# Design review: a nanobody against RsfS

The target was the ribosomal silencing factor RsfS from Chloroflexota.

Target sequence: MSTIKNYTERIEEGAKLAFDRAEEMQAQSIGHYVLTEEPKFADHFIILTVDSPRLMRAVSEEIKNALKKIQLNIHHEEGDRSSGWVLLDYGDLIIHVFAEEYREFYEIDSLLKDKGDLRGFIP

Starting nanobody, numbered sequentially along its chain: QVQLQESGGGLVQAGGSLRLSCAASGNTFGILFMGWYRQAPGKEREFVAGILYRIILYADSVKGRFTISRDNAKNTVYLQMNSLKPEDTAVYYCAAYRAADGRFYWGQGTQVTVSS

All structures and outcomes here were computed by a model, not measured in experiments.

## The CDR loops around target W85 and F45

Step 1 combined G30S in CDR1, L52F in CDR2 and Y97F in CDR3. Predicted binding was essentially unchanged, so the starting design remained the reference. Binder F52 kept target H96 and I108 but exchanged W85 for I47. F97 left target W85 for F98 and F105, while S30 only grazed that tryptophan.

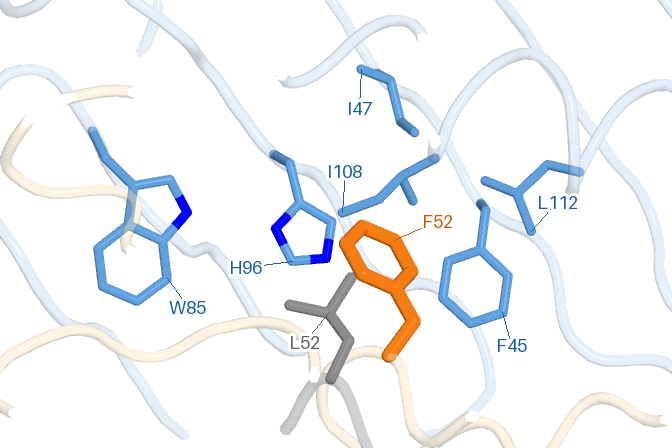
L52F is shown with the old side chain gray, the new one orange and target residues, including I47, W85, H96 and I108, blue. Throughout, dashed lines are the polar contacts of just the one model drawn; a bond that most other predictions lack is treated as absent in the text.

In step 2, G30S, I55E and F104E were predicted to boost binding, and all entered the reference. In CDR2, I55 had rested against target F45. E55 kept that contact and added target L35 and K40, a hydrogen bond to the F41 backbone and a salt bridge with K115. Binder S30 hydrogen-bonded to target E78, whereas CDR3 position 104 largely gave up its packing against target F105 and Y106. The new polar bonds plausibly helped, but no mutation was isolated.

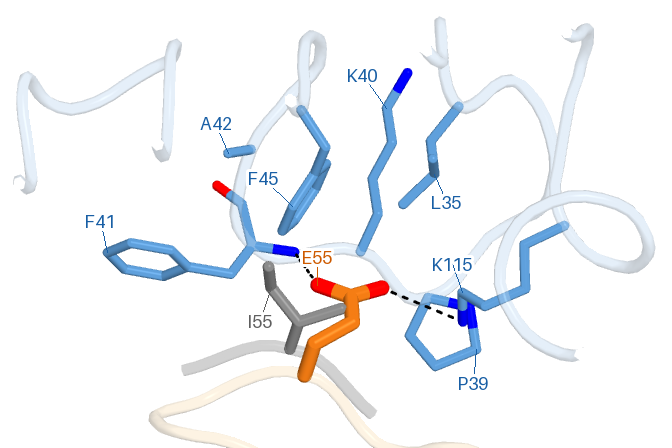
I55E is shown with target L35, K40, F41, F45 and K115.

## Target W85 and the surrounding strands and helices

Step 3, F33I in CDR1, was strongly disfavored by the calculation. F33 had lain against target W85 and Y106, and the mutant could not be placed reliably. A smaller, branched side chain probably could not replace a flat ring against these aromatics.

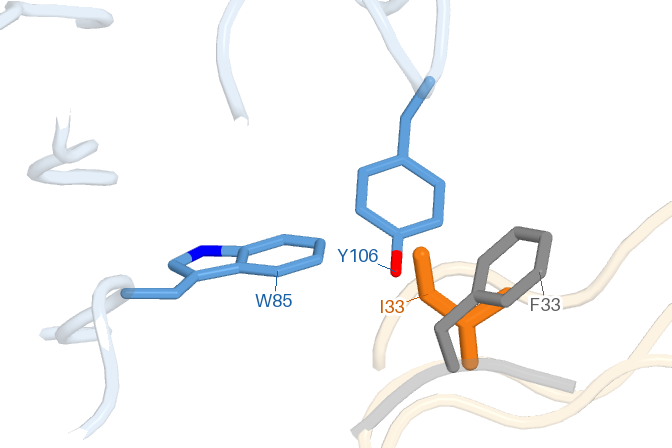
F33I is shown beside target W85 and Y106.

Y97F alone, in step 4, made no appreciable difference to predicted binding and was not kept. The ring retained target W85, Y102 and Y106 and added F105, while the backbone of binder A99 bonded to target S83. The hydroxyl appeared dispensable.

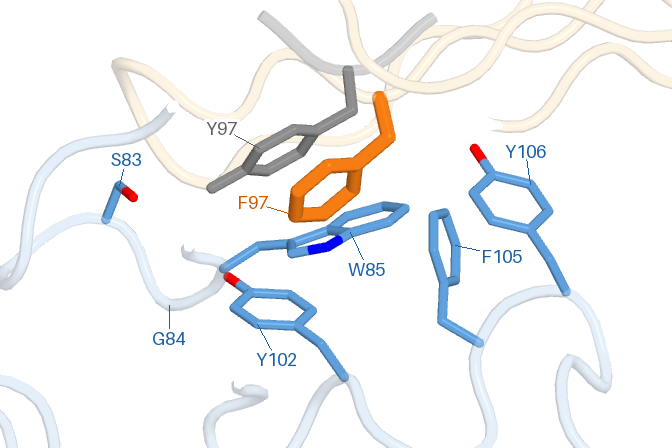
Y97F is shown among target W85, Y102, F105 and Y106.

Step 5 made the same substitution in CDR2, Y53F, and was predicted to diminish binding sharply. Y53 had contacted target H76, L87, D89 and I94, with a hydrogen bond to D89. Removing just the hydroxyl left no dependable pose, suggesting that this bond helped anchor the loop.

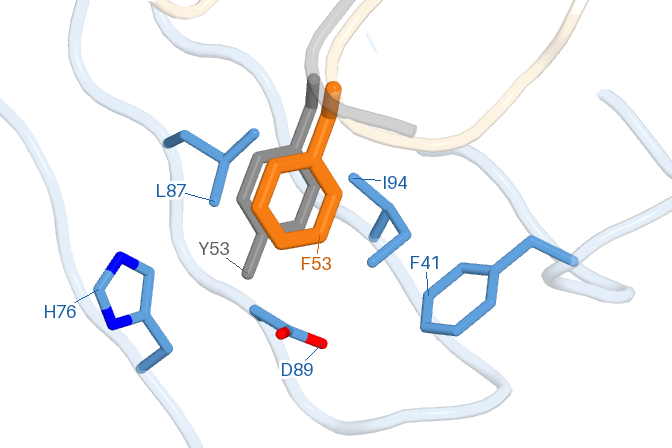
Y53F is shown with target H76, L87, D89 and I94.

Step 6 brought together L57N, Y97Q and G102P, which the calculation heavily disfavored. Binder L57 had packed against target L111, Y97 had met the target's aromatic cluster, and G102 in CDR3 had brushed target S83 and Y102. The mutant's placement was uncertain. A polar group facing leucine or a stiffened CDR3 could each have contributed.

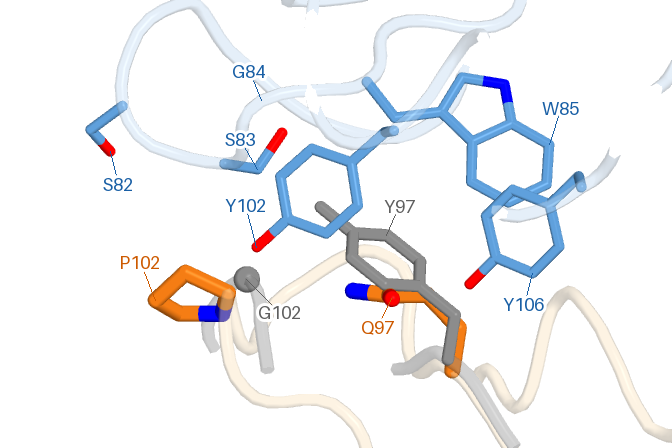
Y97Q and G102P are laid onto the earlier design's pose near target S83, W85, Y102 and Y106.

Step 7 paired Y97Q with G102S; the calculation was indifferent, and the reference stood. Q97 kept only target W85, but binder S102 and D101 made backbone hydrogen bonds to target Y102, as did binder A99 to target S83. These may have offset the lost ring packing. The result pointed toward L57N or G102P as the trouble in step 6.

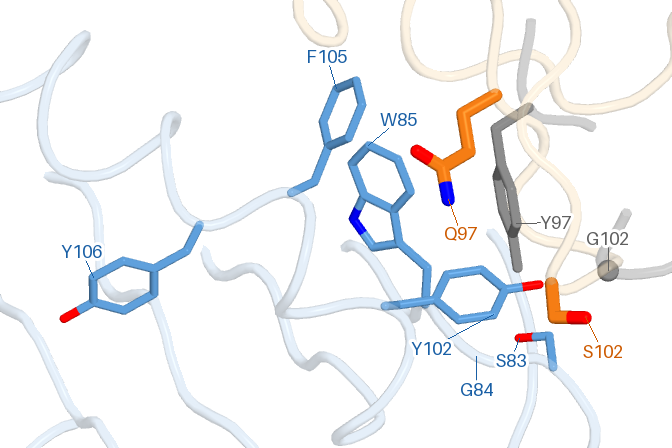
Y97Q and G102S are shown with target S83, W85, Y102 and Y106.

## CDR2 between the target's F41 loop and L111 helix

L52F and A59M, both in CDR2, made up step 8 and were predicted to boost binding greatly. Both were carried forward. L52 had touched target W85 and I108, and the larger F52 also reached Y106 and L111. Position 59 went from no steady contact to a glancing one with target L111, and binder L57 gained target L112. Better filling of this hydrophobic patch was a likely explanation, although neither mutation was isolated and L52F had brought no gain in step 1's combination.

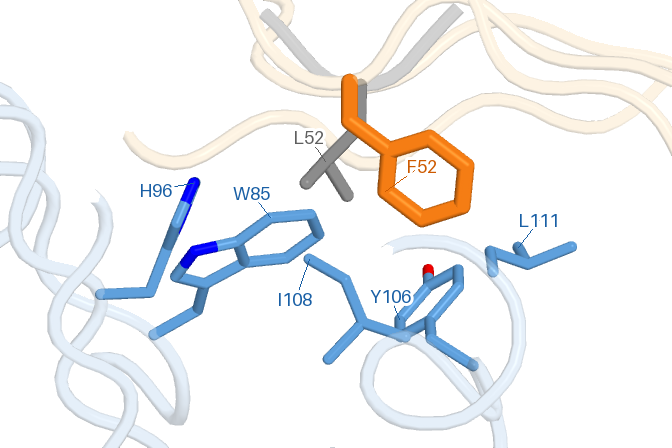
L52F is shown among target W85, Y106, I108 and L111.

Step 9 introduced R54S, E55D and Y58L and was strongly disfavored, yielding no reliable complex. Binder R54 had leaned on target F41, and Y58 had skimmed target L111. E55 had bonded to the backbone of target F41 and A42 while pairing with K115. The shorter aspartate may not have spanned those partners, though the other mutations confounded that reading.

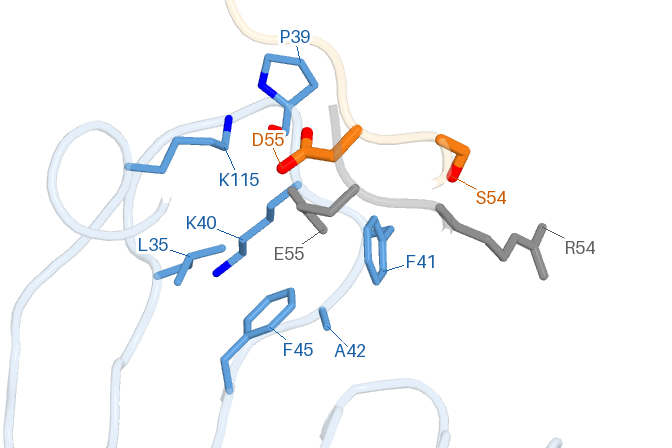
E55D and R54S are shown with target K40, F41, A42 and K115.

With E55V, L57M and E104I in step 10, predicted binding diminished steeply. No trustworthy pose emerged. Valine could not supply the polar bonds of E55, but L57's fit against target L111 and L112 and E104's contact with target Y102 were also at stake.

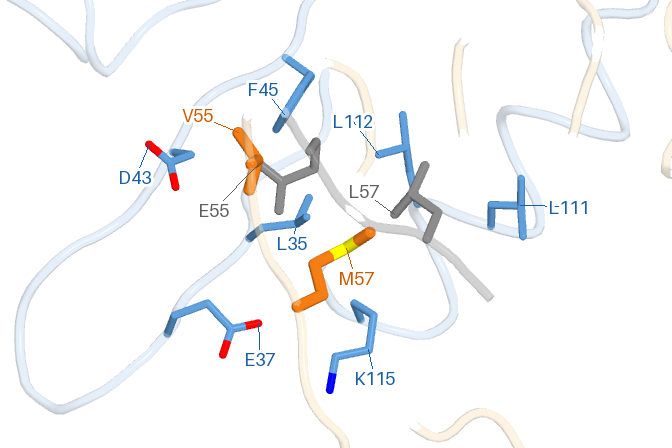
E55V and L57M are shown with target L35, F45, L111, L112 and K115.

Step 11 changed only I56P in CDR2, and the calculation disfavored it by a wide margin. The backbone hydrogen bond to target K115 survived, and proline added packing against target F41, so the contacts did not explain the loss. Proline may have strained the backbone beside binder E55.

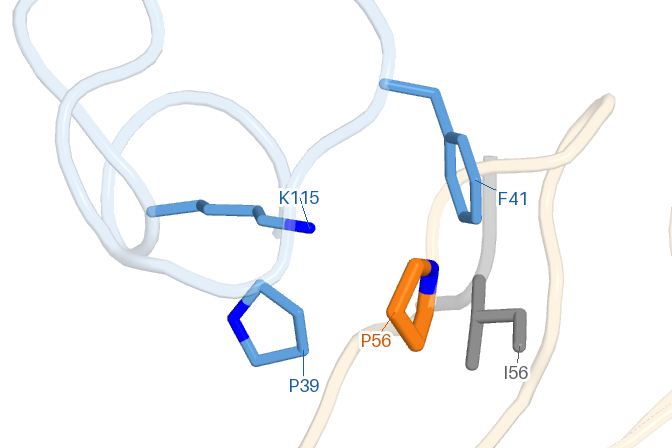
I56P is shown near target P39, F41 and K115.

In step 12, L32H, R54M and Y58R were predicted to diminish binding severely, and the pose became uncertain. L32 in CDR1 had nestled against target E78, W85 and L87, where a more polar histidine may have fitted poorly. Changes at binder R54, beside target F41, and Y58, near target L111, could also have mattered.

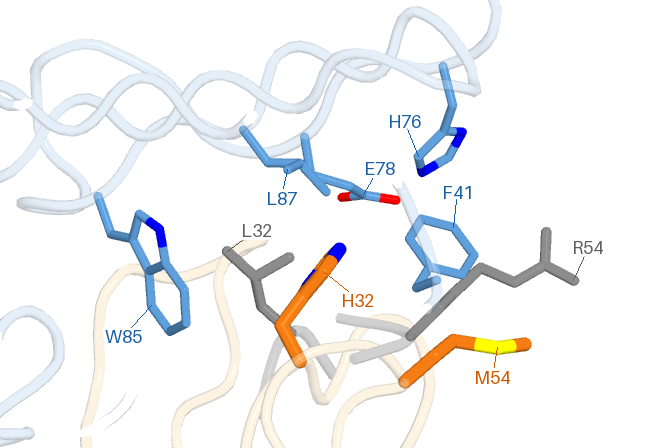
L32H and R54M are shown with target F41, E78, W85 and L87.

Step 13 combined E55I, the reversion M59A and A99P, a set the calculation strongly disfavored. I55 retained target L35 and F45 but none of the glutamate's polar bonds, and binder F52, I56 and L57 lost contacts along the target helix. Position 59 stayed marginal, while P99 in CDR3 traded packing against target E78 for light touches. Position 55 was a likely contributor.

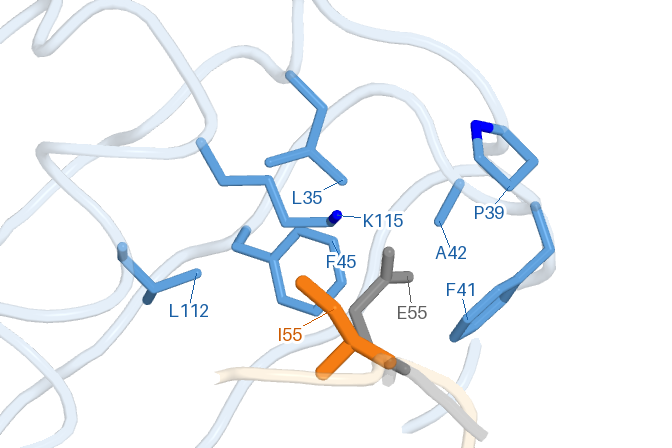
E55I is shown with target L35, F41, F45 and K115.

Step 14 isolated E55V, which by itself was predicted to diminish binding greatly. Valine still met target L35 and F45, but the backbone bonds and salt bridge vanished. The nanobody shifted: its R54 paired with target D89, while its L32, Y37 and F52 lost target L87, F105 and Y106, respectively. The glutamate apparently helped position the whole interface.

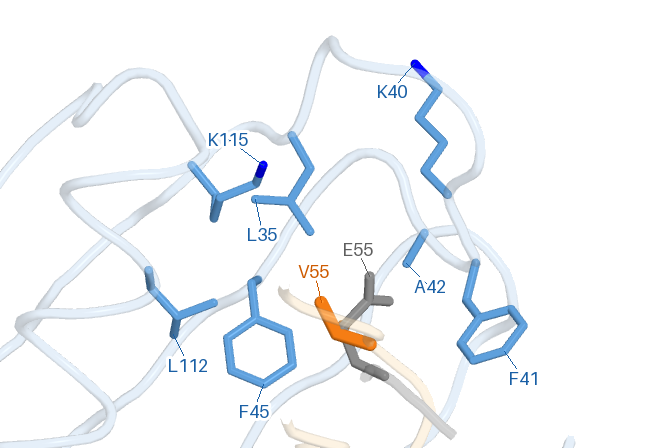
E55V is shown with target L35, F41, A42, F45 and K115.

## CDR1 and CDR2 across the target's strands and F41 loop

The step 15 pair, L32I and Y53F, was heavily disfavored and gave no settled pose. Both original residues had contacted target L87. Loss of the hydrogen bond to target D89 could have sufficed, as step 5 suggested, so the effect of L32I remained unknown.

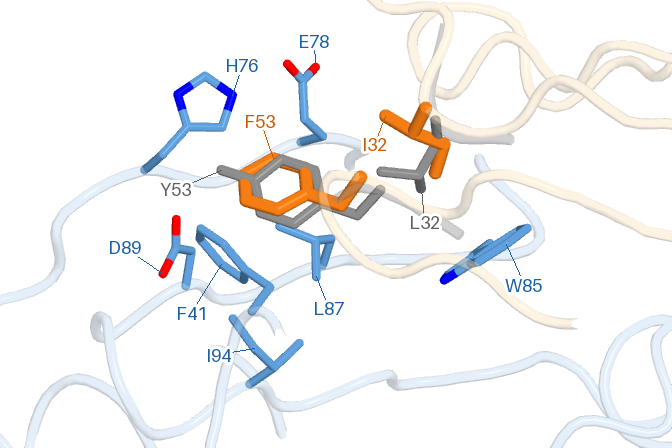
Y53F and L32I are laid onto the earlier design's pose near target H76, W85, L87 and D89.

Step 16 applied L32V, F52L and E55K, and predicted binding diminished markedly. The model found no convincing placement. Binder positions 32 and 52 both shrank beside target W85, and a positive charge replaced the partner of target K115. Looser packing and repulsion were both plausible causes.

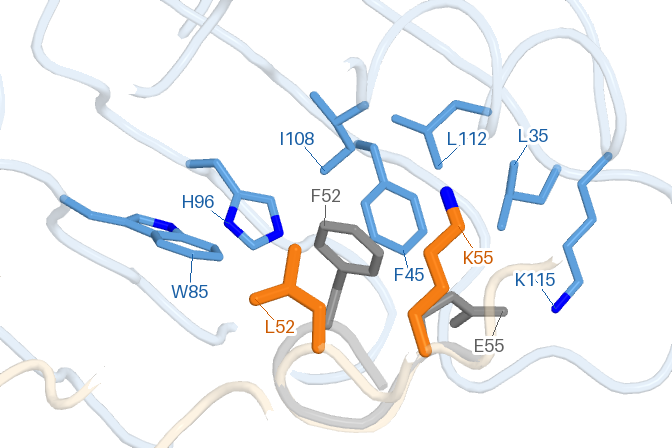
E55K and F52L are laid onto the earlier design's pose near target F45, W85, I108 and K115.

E55Q, in step 17, was disfavored, though less severely than valine. Glutamine hydrogen-bonded to the backbone of target P39 and F41 but could not form the salt bridge with K115. Binder I56 also lost its bond to that lysine, and binder K63 its pairing with target E37. Similar length and polarity seemed to replace only part of what the charged glutamate provided.

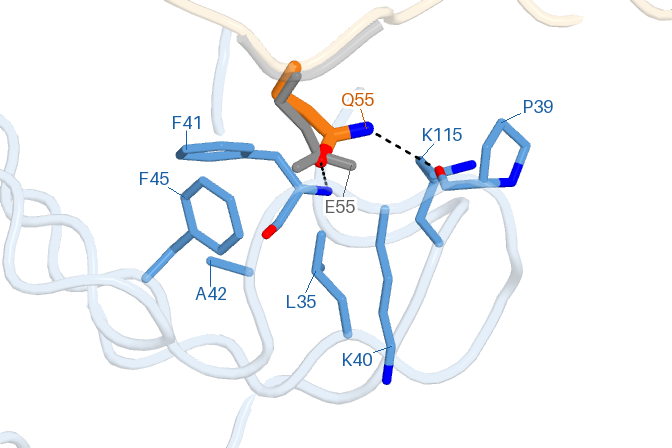
E55Q is shown with target P39, K40, F41, F45 and K115.

## The CDR loops near target Y102 and K115

Step 18 applied Y97F to the reference from step 8. It was predicted to boost binding and was retained. Y97 had hydrogen-bonded to target S83 and the G84 backbone; F97 gave up those bonds, kept target W85 and Y102, and gained Y106. Since the mutation had been neutral in step 4, its benefit seemed to depend on context, perhaps on binder F52, which also touched target Y106.

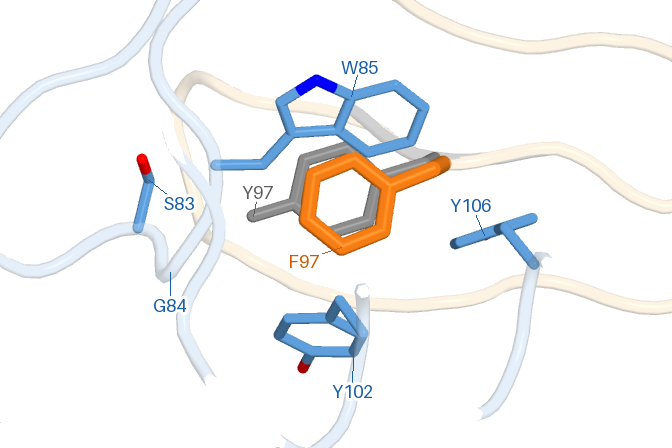
Y97F is shown with target S83, G84, W85, Y102 and Y106.

Step 19 introduced F29S, I56P and D101E, which the calculation strongly disfavored. Binder positions 29 and 101 had no steady target contact before or after. P56 kept its backbone bond to target K115, but neighboring E55 lost target K40 and the F41 backbone bond and approached the like-charged target D43. Together with step 11, this suggested that proline disturbed CDR2.

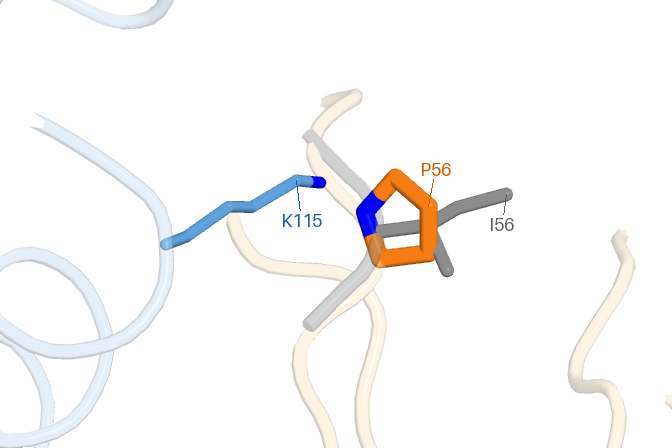
I56P is shown beside target K115.

## The whole interface

The best design came from step 18 and carried G30S, L52F, I55E, A59M, Y97F and F104E. Its modelled interface was confident, and the calculation favored it far above the start.

Final sequence: QVQLQESGGGLVQAGGSLRLSCAASGNTFSILFMGWYRQAPGKEREFVAGIFYREILYMDSVKGRFTISRDNAKNTVYLQMNSLKPEDTAVYYCAAFRAADGREYWGQGTQVTVSS

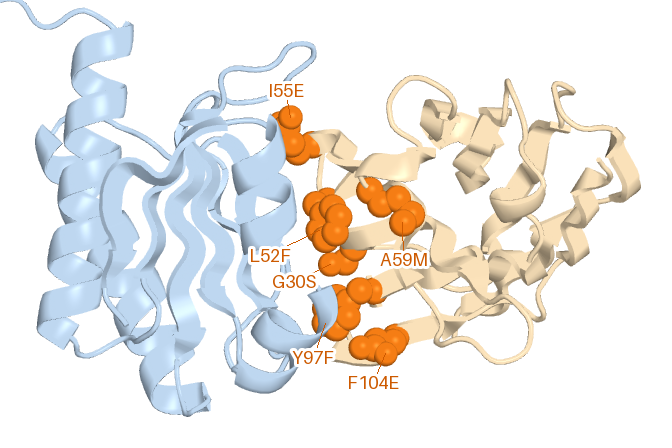
The final complex is shown with the target pale blue, the binder pale orange and side chains that differ from the start as orange spheres.

The predictions favored a hydrophobic center over target W85, Y106 and I108, covered by aromatic rings at binder positions 33, 52 and 97, although 97 tolerated glutamine in one combination. Binder L32 and L57 extended this packing toward target L87 and L111, but neither was varied alone.

They also favored precise polar anchors in CDR2: tyrosine at 53 for target D89, and glutamate at 55, with the reach and charge to engage the target's F41 and A42 backbone together with K115. Binder S30 added a hydrogen bond to target E78, though its separate value, like that of M59 and E104, was untested.

The changes the predictions most clearly argued against were replacing the ring at binder position 33 with isoleucine, removing the hydroxyl at 53, losing the negative charge at 55 and placing proline at 56.